Designing a minibinder for the ribonuclease P protein component

The binder covers a surface of the Chitinophagaceae ribonuclease P protein component where strands, helices and loops meet. The strands contribute mostly hydrophobic side chains, while the helices and loops add many lysines and arginines. The binder is a minibinder of 63 residues with two helices. All structures and changes in binding described here come from computation, not experiment.

Target sequence: MDTTKRYCFKKNEKIKSRKAIEHLFKSGNQFSNFPFKILWSLNETTPSCLQTGFAVSSKHFKKAVERNRIKRLMREAYRLQKNELKNQLIKNNKQLSVFFIYIGNELPKYNFIFEKTGNVLKRLLKILNDQQLNENN

Starting binder: DEEEDEEEYEEEEKFLIMLIEYFRKKIKSASKKQRKNLIELIYVLKDMLDDVEESIKKAKKKN

Here is the predicted structure of the unmutated complex.
């Protein structure tokens, strides 16, 4: 009757688990789409969900206020574009964890972040769809 | 949109501190390539820790 986990409700869409973070870094599932380095992990788990994390390397931005500004841009761009990927995960009974790491060395403009976030999400959709095509062959 | 949970943030903080120390210890026995990757990870974890500590400060001001 009562589930111990709600379906990816807003506050629990964050990656919190030590095991999940270690898995993302150890799995080798990563790609780069400048200005982002993307770590991802795909699991067959119910309920389906999309969990995301956002970070800015402290290597280029020592001030937290600058890193927080960049993360806010990333979160908003993600929020506006995530729905197609989320819906596909639900349809396929999959869980995807994604970590967006900003590796640029300049404070970005929002339009740049919006475009690049969209490109990342399209690439993740392709990865998901390619796995479905292989399973159907 | 919901109430902040100071206890959850404090648990996340302890986890991140422990994970940073765990990876710092692994650096001592790592190859040059592995060491660079671990250092990069630690920079990311420090950014995440800053976020959690700010959330704890906001939760404490609510009280």
């Amino acid at each position: 009757m009562d589930t111990t986990k709600r379906y990816c409700f807003k506050k629990n869409e964050k990656i919190k688990s030590r095991k999940a973070i270690e898995h993302l870094f150890k799995s080798g599932n990563q790609f780069s789409n400048f200005p982002f380095k993307i770590l991802w992990s795909l699991n067959e788990t119910t309920p389906s969900c999309l969990q995301t994390g956002f970070a800015v390397s402290s290597k280029h931005f020592k001030k937290a206020v600058e890193r927080n500004r960049i993360k806010r841009l990333m979160r908003e761009a993600y929020r506006l574009q995530k729905n197609e990927l989320k819906n596909q995960l639900i349809k396929n009974n999959k869980q995807l964890s994604v970590f967006f790491i900003y590796i640029g060395n300049e404070l970005p403009k929002y339009n740049f972040i919006f475009e690049k976030t969209g490109n990342v999400l399209k690439r993740l959709l392709k990865i998901l769809n390619d796995q479905q095509l292989n399973e159907n062959n | 949109d919901e109430e902040e949970d100071e206890e959850e943030y404090e648990e996340e903080e302890k986890f991140l501190i422990m994970l940073i120390e765990y990876f710092r210890k692994k650096i001592k026995s790592a190859s040059k390539k592995q060491r660079k990757n671990l250092i990069e990870l630690i920079y990311v974890l420090k950014d995440m820790l800053d976020d959690v500590e700010e959330s704890i400060k906001k939760a404490k001001k609510k009280n």

Each mutant is made from the parent sequence, meaning the best design so far, and is compared with it.

1. What happens with Y43→T, which puts a small polar side chain in place of an aromatic ring in the binder's second helix? The mutant is a poorer predicted binder. In the parent sequence, Y43 rests against S58 and K59 in a target loop. Threonine is probably too short to cover that loop, although the mutant cannot be placed reliably enough to show its contacts. Y43 stays.

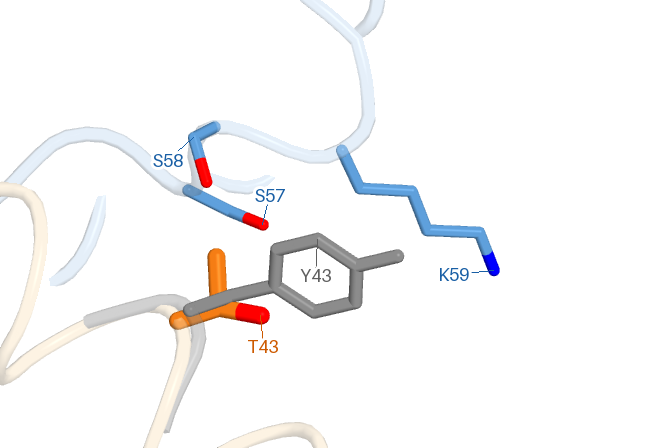
The Y43→T swap beside target S57, S58 and K59, with the old side chain in gray, the new one in orange and target residues in blue. The close-ups each come from a single predicted structure, whose polar contacts are dashed; the text goes by what most predictions agree on, which may be fewer bonds.

2. How does D47→E fare, keeping a negative charge in the second helix but lengthening the side chain? It ranks lower and is dropped. Binder D47 hydrogen-bonds to the backbone of target V56, lies against target V56 and R67, and forms salt bridges with target R67 and K71. The glutamate's position is uncertain, but the result suggests that these interactions depend on reach as well as charge.

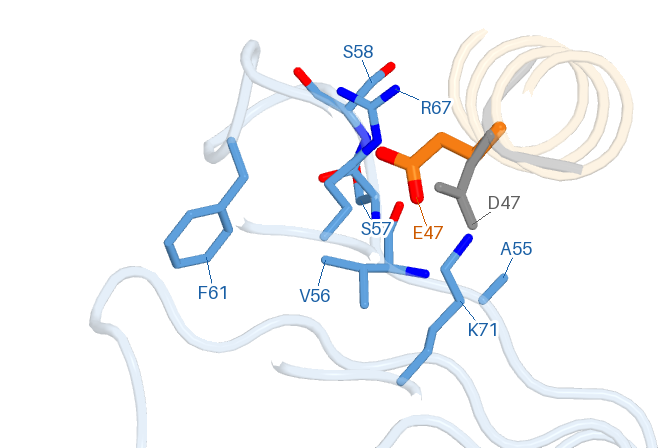
The D47→E swap with nearby target residues, including V56, R67 and K71.

3. What does E40→P do, earlier in the same helix? It is expected to reduce affinity, so the parent sequence stands. Binder E40 forms a salt bridge with target K37, and no dependable binding arrangement emerges for the mutant. Proline carries no charge and lacks the backbone amide hydrogen that a helix uses, so a distorted helix could explain the result quite apart from the salt bridge.

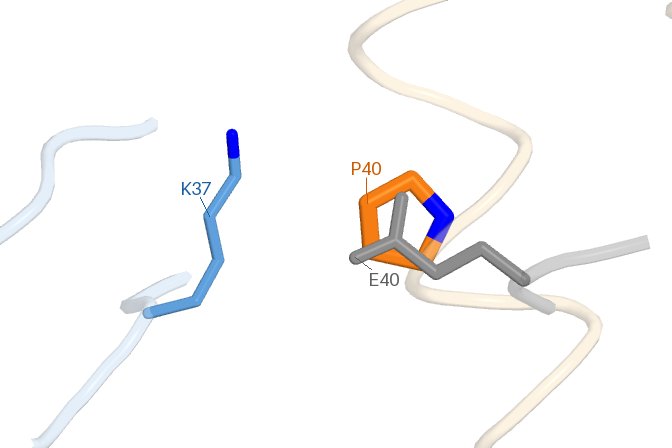
The E40→P swap next to target K37.

4. What comes of combining D1→W at the binder's start, Y22→D in the first helix, and V44→T and D47→Y in the second? The result is a predicted loss, and none is kept. Binder D1 only grazes target K10, as binder Y22 does target R18 and E22. Binder V44, however, sits on the hydrophobic target residues F99 and I101, and D47 holds the polar network described above. The mutant's contacts are unresolved. Removing the D47 carboxylate is a plausible cause, but the swaps cannot be judged separately.

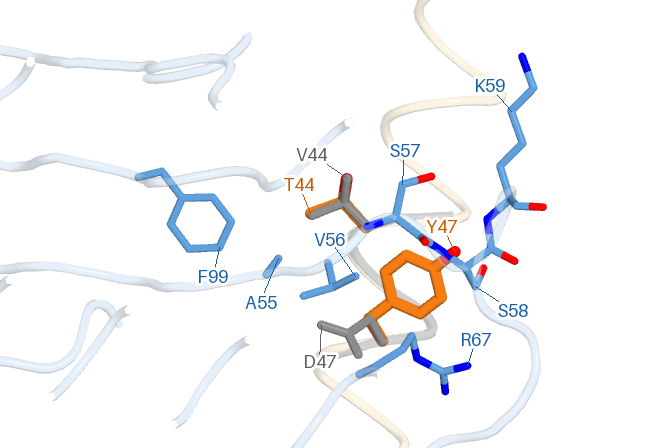
The D47→Y and V44→T swaps among target residues including V56, R67 and F99.

5. How does the design respond to E3→D, which shortens an acidic side chain early in the first helix? This mutant ranks higher and becomes the parent sequence. Neither the glutamate nor the aspartate keeps up a contact with the target. Elsewhere, binder F23 now leans on target K26, which could reflect a shift in how the binder sits, but the contacts at position 3 do not explain the result.

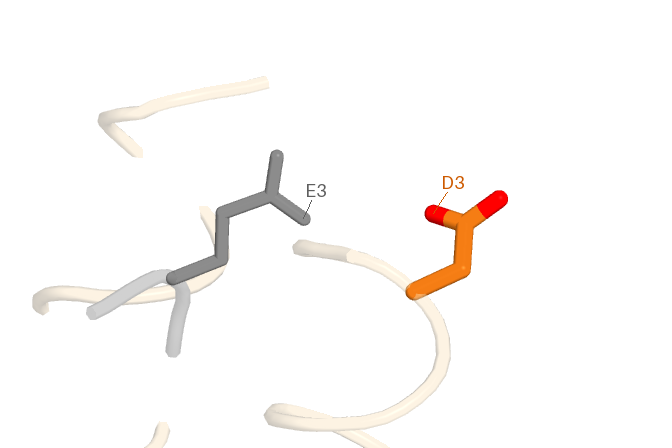
The E3→D swap, with no target residue near enough to be drawn.

6. What about L41→Y, which brings an aromatic ring and a hydroxyl into the second helix? It gives a better predicted binder and is carried forward. Binder L41 nestles against target F25 and L39. Tyrosine preserves that packing and adds a hydrogen bond to Q30 on a target strand. It seems to suit a spot where hydrophobic surface borders a polar side chain.

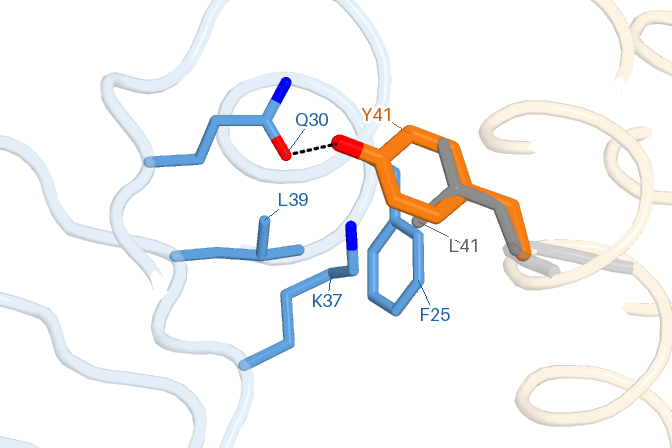
The L41→Y swap with target F25, Q30, K37 and L39.

7. Where does a mutant with E40→A, Y41→F, Y43→A and D47→E, all in the second helix, end up? It ranks far lower and is set aside. In the current parent sequence, E40 hydrogen-bonds to target S57 and Y41 to target Q30. Binder Y43 covers target S58 and K59 while its backbone hydrogen-bonds to S58. The swaps remove side-chain hydrogen-bonding groups and the ring at 43, and repeat the unfavorable lengthening of D47. With no trustworthy model of the complex, the share of each is unknown.

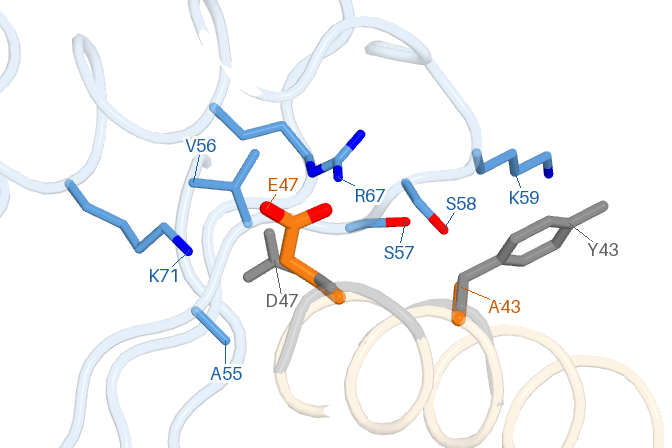
The D47→E and Y43→A swaps near target V56, S58, K59, R67 and K71.

8. What follows when F23→M in the first helix joins Y41→V, Y43→F and D47→T in the second? A large predicted loss follows, leaving the parent sequence unchanged. Binder F23 lies across target F25 and K26, and binder Y41 also meets F25. Where the new side chains settle is unclear. Giving up those rings probably weakens packing, and threonine cannot form the salt bridges of D47, but no single swap can be blamed.

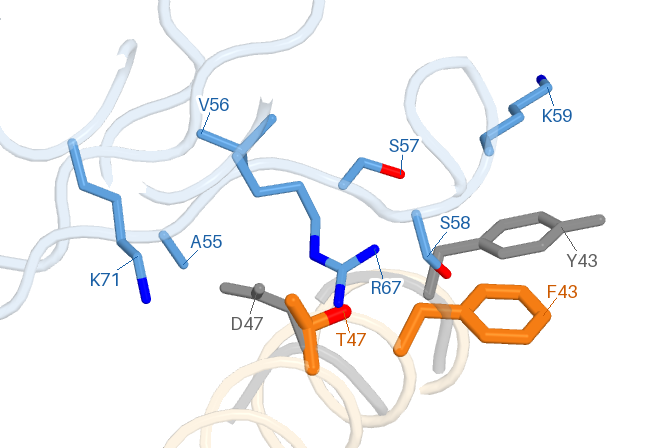
The D47→T and Y43→F swaps near target V56, S58, K59, R67 and K71.

9. What is the effect of N37→F, which trades a small amide in the second helix for a bulky ring? The swap is expected to reduce affinity, and N37 remains. The binder's asparagine hydrogen-bonds to target K37, whereas phenylalanine only brushes that lysine. The mutant appears to give up a polar contact without getting useful packing in return.

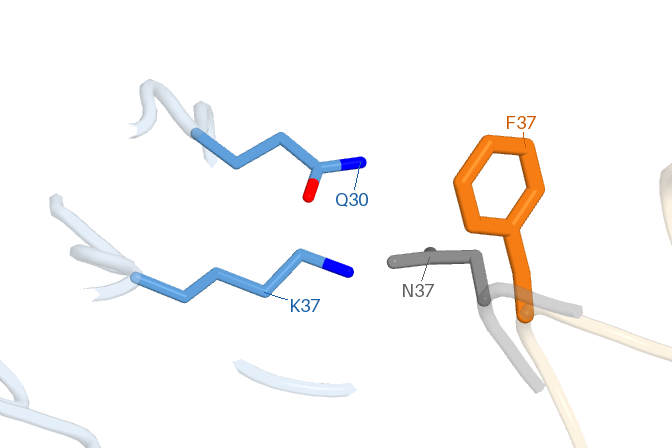
The N37→F swap beside target Q30 and K37.

10. How does D47→V, a small hydrophobic replacement for the aspartate, compare? It is a far poorer predicted binder and is discarded. The mutant has no reliable placement on the target, but valine's side chain can neither hydrogen-bond to the backbone of target V56 nor pair with the charges of target R67 and K71. Losing those interactions is the likely cause.

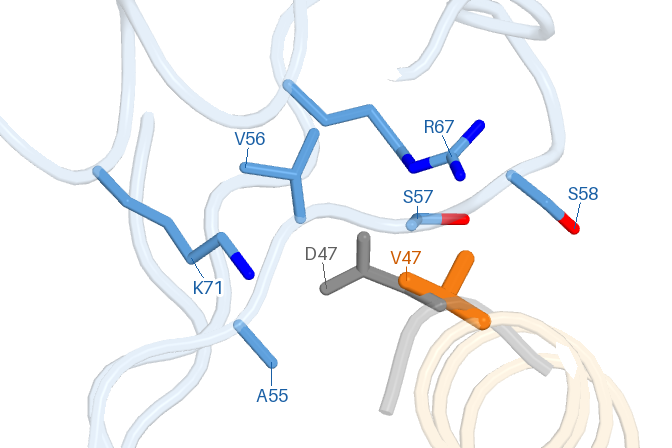
The D47→V swap facing target V56, R67 and K71.

11. What do E11→M and Y22→E in the first helix do together with V44→A and K57→R in the second? They yield a predicted gain, and all enter the parent sequence. Binder M11 packs against target R18, which E11 hardly reaches. Binder E22 forms a salt bridge with target K26, where the tyrosine simply rests against it. Binder A44 still touches target I101 but gives up valine's contacts with target F25 and S57, while binder Y43 gains packing on S57. Binder position 57 has no lasting contact before or after. The new charge pair or a closer fit around alanine might help, but this mutant cannot separate the contributions.

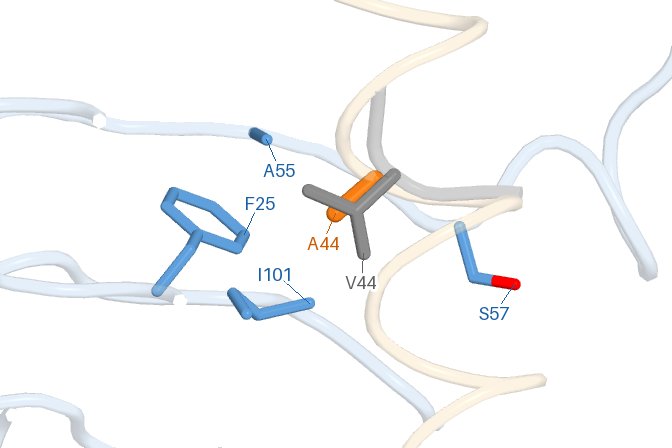
The V44→A swap with target F25, A55, S57 and I101.

12. What does D47→V do in this new parent sequence? It again ranks far lower, so D47 stays. This time the model shows valine lying against target V56, S58 and R67, without the aspartate's hydrogen bond or salt bridges. Binder Y43 also loses its packing on target S58 and the hydrogen bond between their backbones, while binder M48 picks up target A55. The new packing apparently cannot make up for the lost polar network and the loosened hold on the loop.

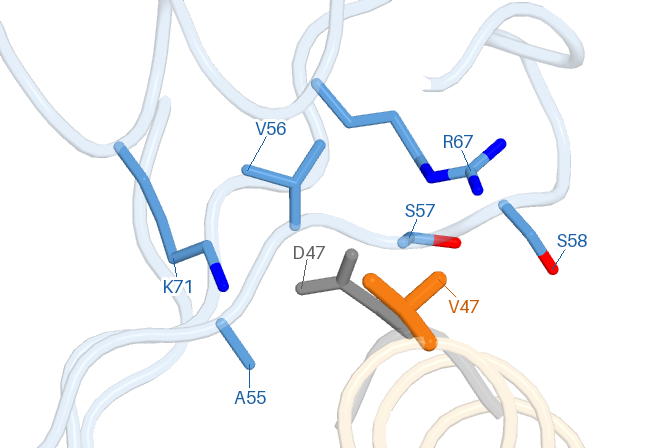
The D47→V swap with target V56, S58, R67 and K71.

13. And D47→I, with a somewhat larger hydrophobic side chain? This swap is expected to reduce affinity greatly and is not kept. Its contacts cannot be assigned with confidence, but isoleucine, like valine, has no polar group to offer the target's V56 backbone, R67 or K71. Taken with the glutamate result, this suggests that the site calls for both a negative charge and a short side chain.

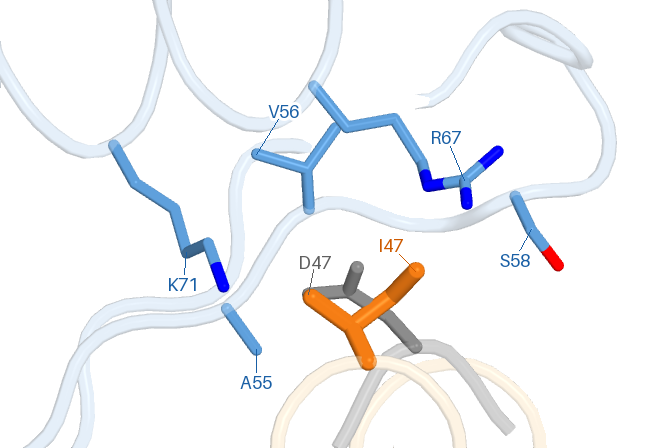
The D47→I swap among target A55, V56, S58, R67 and K71.

14. What happens when E40→I turns an acidic position in the second helix hydrophobic? The swap is expected to enhance affinity, and the mutant takes over as the parent sequence. Going into this trial, binder E40 forms a salt bridge with target K37. Isoleucine instead packs against target K37 and I101, both on strands. Lysine has a long hydrocarbon stem, and covering it along with a hydrophobic neighbor may be worth more than pairing with its charge. The earlier proline result therefore probably reflects the backbone more than the missing acid.

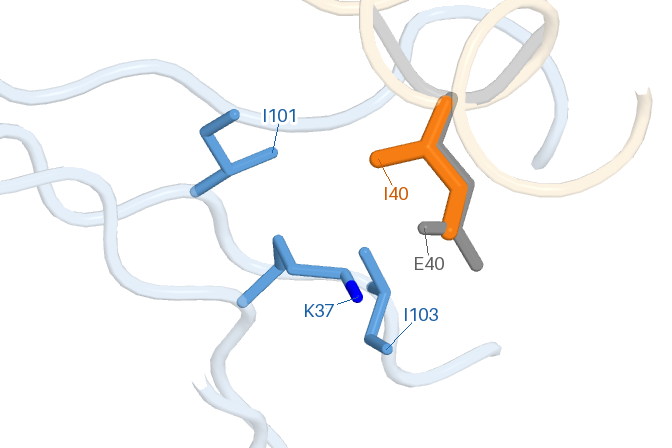
The E40→I swap with target K37, I101 and I103.

15. How does N37→L fare, about a helical turn away? It ranks about the same, and the parent sequence keeps asparagine. Leucine exchanges the hydrogen bond to target K37 for packing against that residue. The trade seems even, whereas phenylalanine at this position makes little contact of either kind.

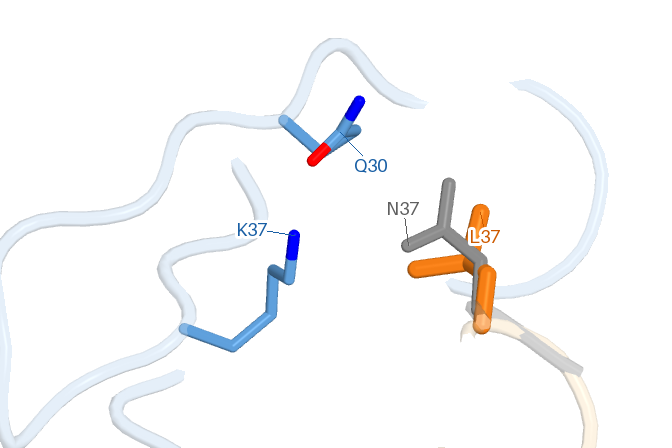
The N37→L swap beside target Q30 and K37.

16. What does M11→E, a return to the starting residue in the first helix, reveal? Predicted binding is essentially unchanged, and M11 stays. Methionine lies along target R18, while glutamate makes only a glancing contact. That packing appears to add little, so the predicted gain in trial 11 probably comes from one or more of the other swaps.

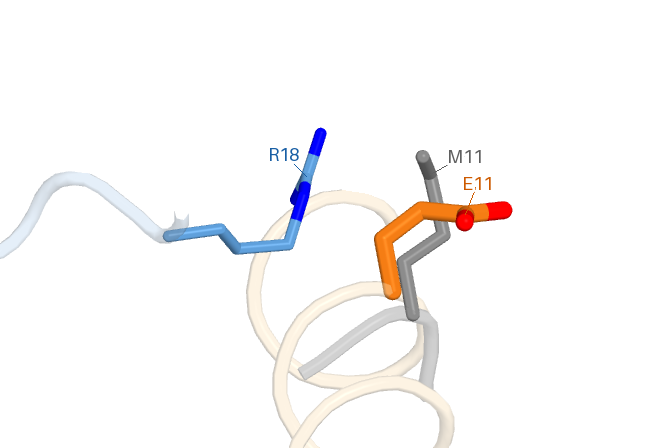
The M11→E swap next to target R18.

17. What results from I27→A, which trims a hydrophobic side chain in the first helix? There is no clear predicted gain or loss, and I27 is retained. Neither isoleucine nor alanine engages the target consistently, which fits a position outside the interface.

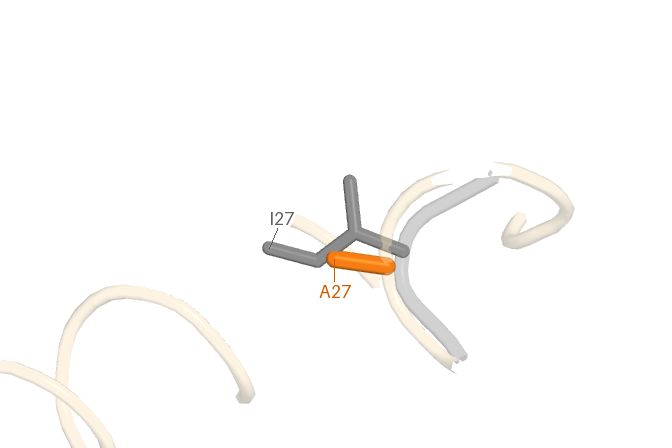
The I27→A swap, with no target residue close enough to appear.

The best design overall is the mutant from trial 14, a far better predicted binder than the start, with a confidently modelled interface. It carries E3→D, E11→M, Y22→E, E40→I, L41→Y, V44→A and K57→R.

Final binder: DEDEDEEEYEMEEKFLIMLIEEFRKKIKSASKKQRKNLIIYIYALKDMLDDVEESIRKAKKKN

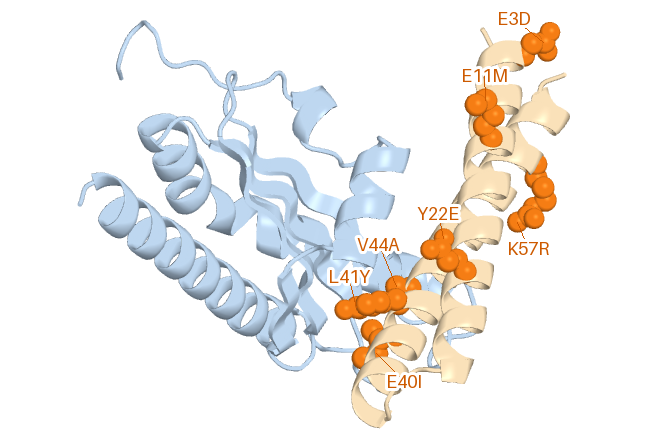
The whole final complex, with the target in pale blue, the binder in pale orange and side chains that differ from the start as orange spheres.

Against this target, the predictions favor a second helix anchored by aspartate at binder position 47, where it meets the target's V56 backbone, R67 and K71. Binder D50 and D51 pair with the same basic residues, though neither is tested by a swap. The predictions also favor tyrosine at 43 against the target's S57–K59 loop, tyrosine at 41 over target F25 and L39, and isoleucine at 40 against target K37 and I101. The hydrogen bond from Y41 to target Q30 does not appear in the final model, so its importance is uncertain. Binder A44, L45 and M48 complete the hydrophobic face, and position 37 accepts asparagine or leucine.

On the first helix, the favored design sets F15 against target R18, I21 and E22, and F23 against target F25 and K26. Acidic binder residues E8 and E22 pair with target R18 and K26 respectively, although binder E22 also lies near the like charge of target E22. Positions 11 and 27 tolerate the swaps tried. The predictions argue against a longer or hydrophobic side chain at 47, a small one at 43, phenylalanine at 37 and proline within the helix at 40.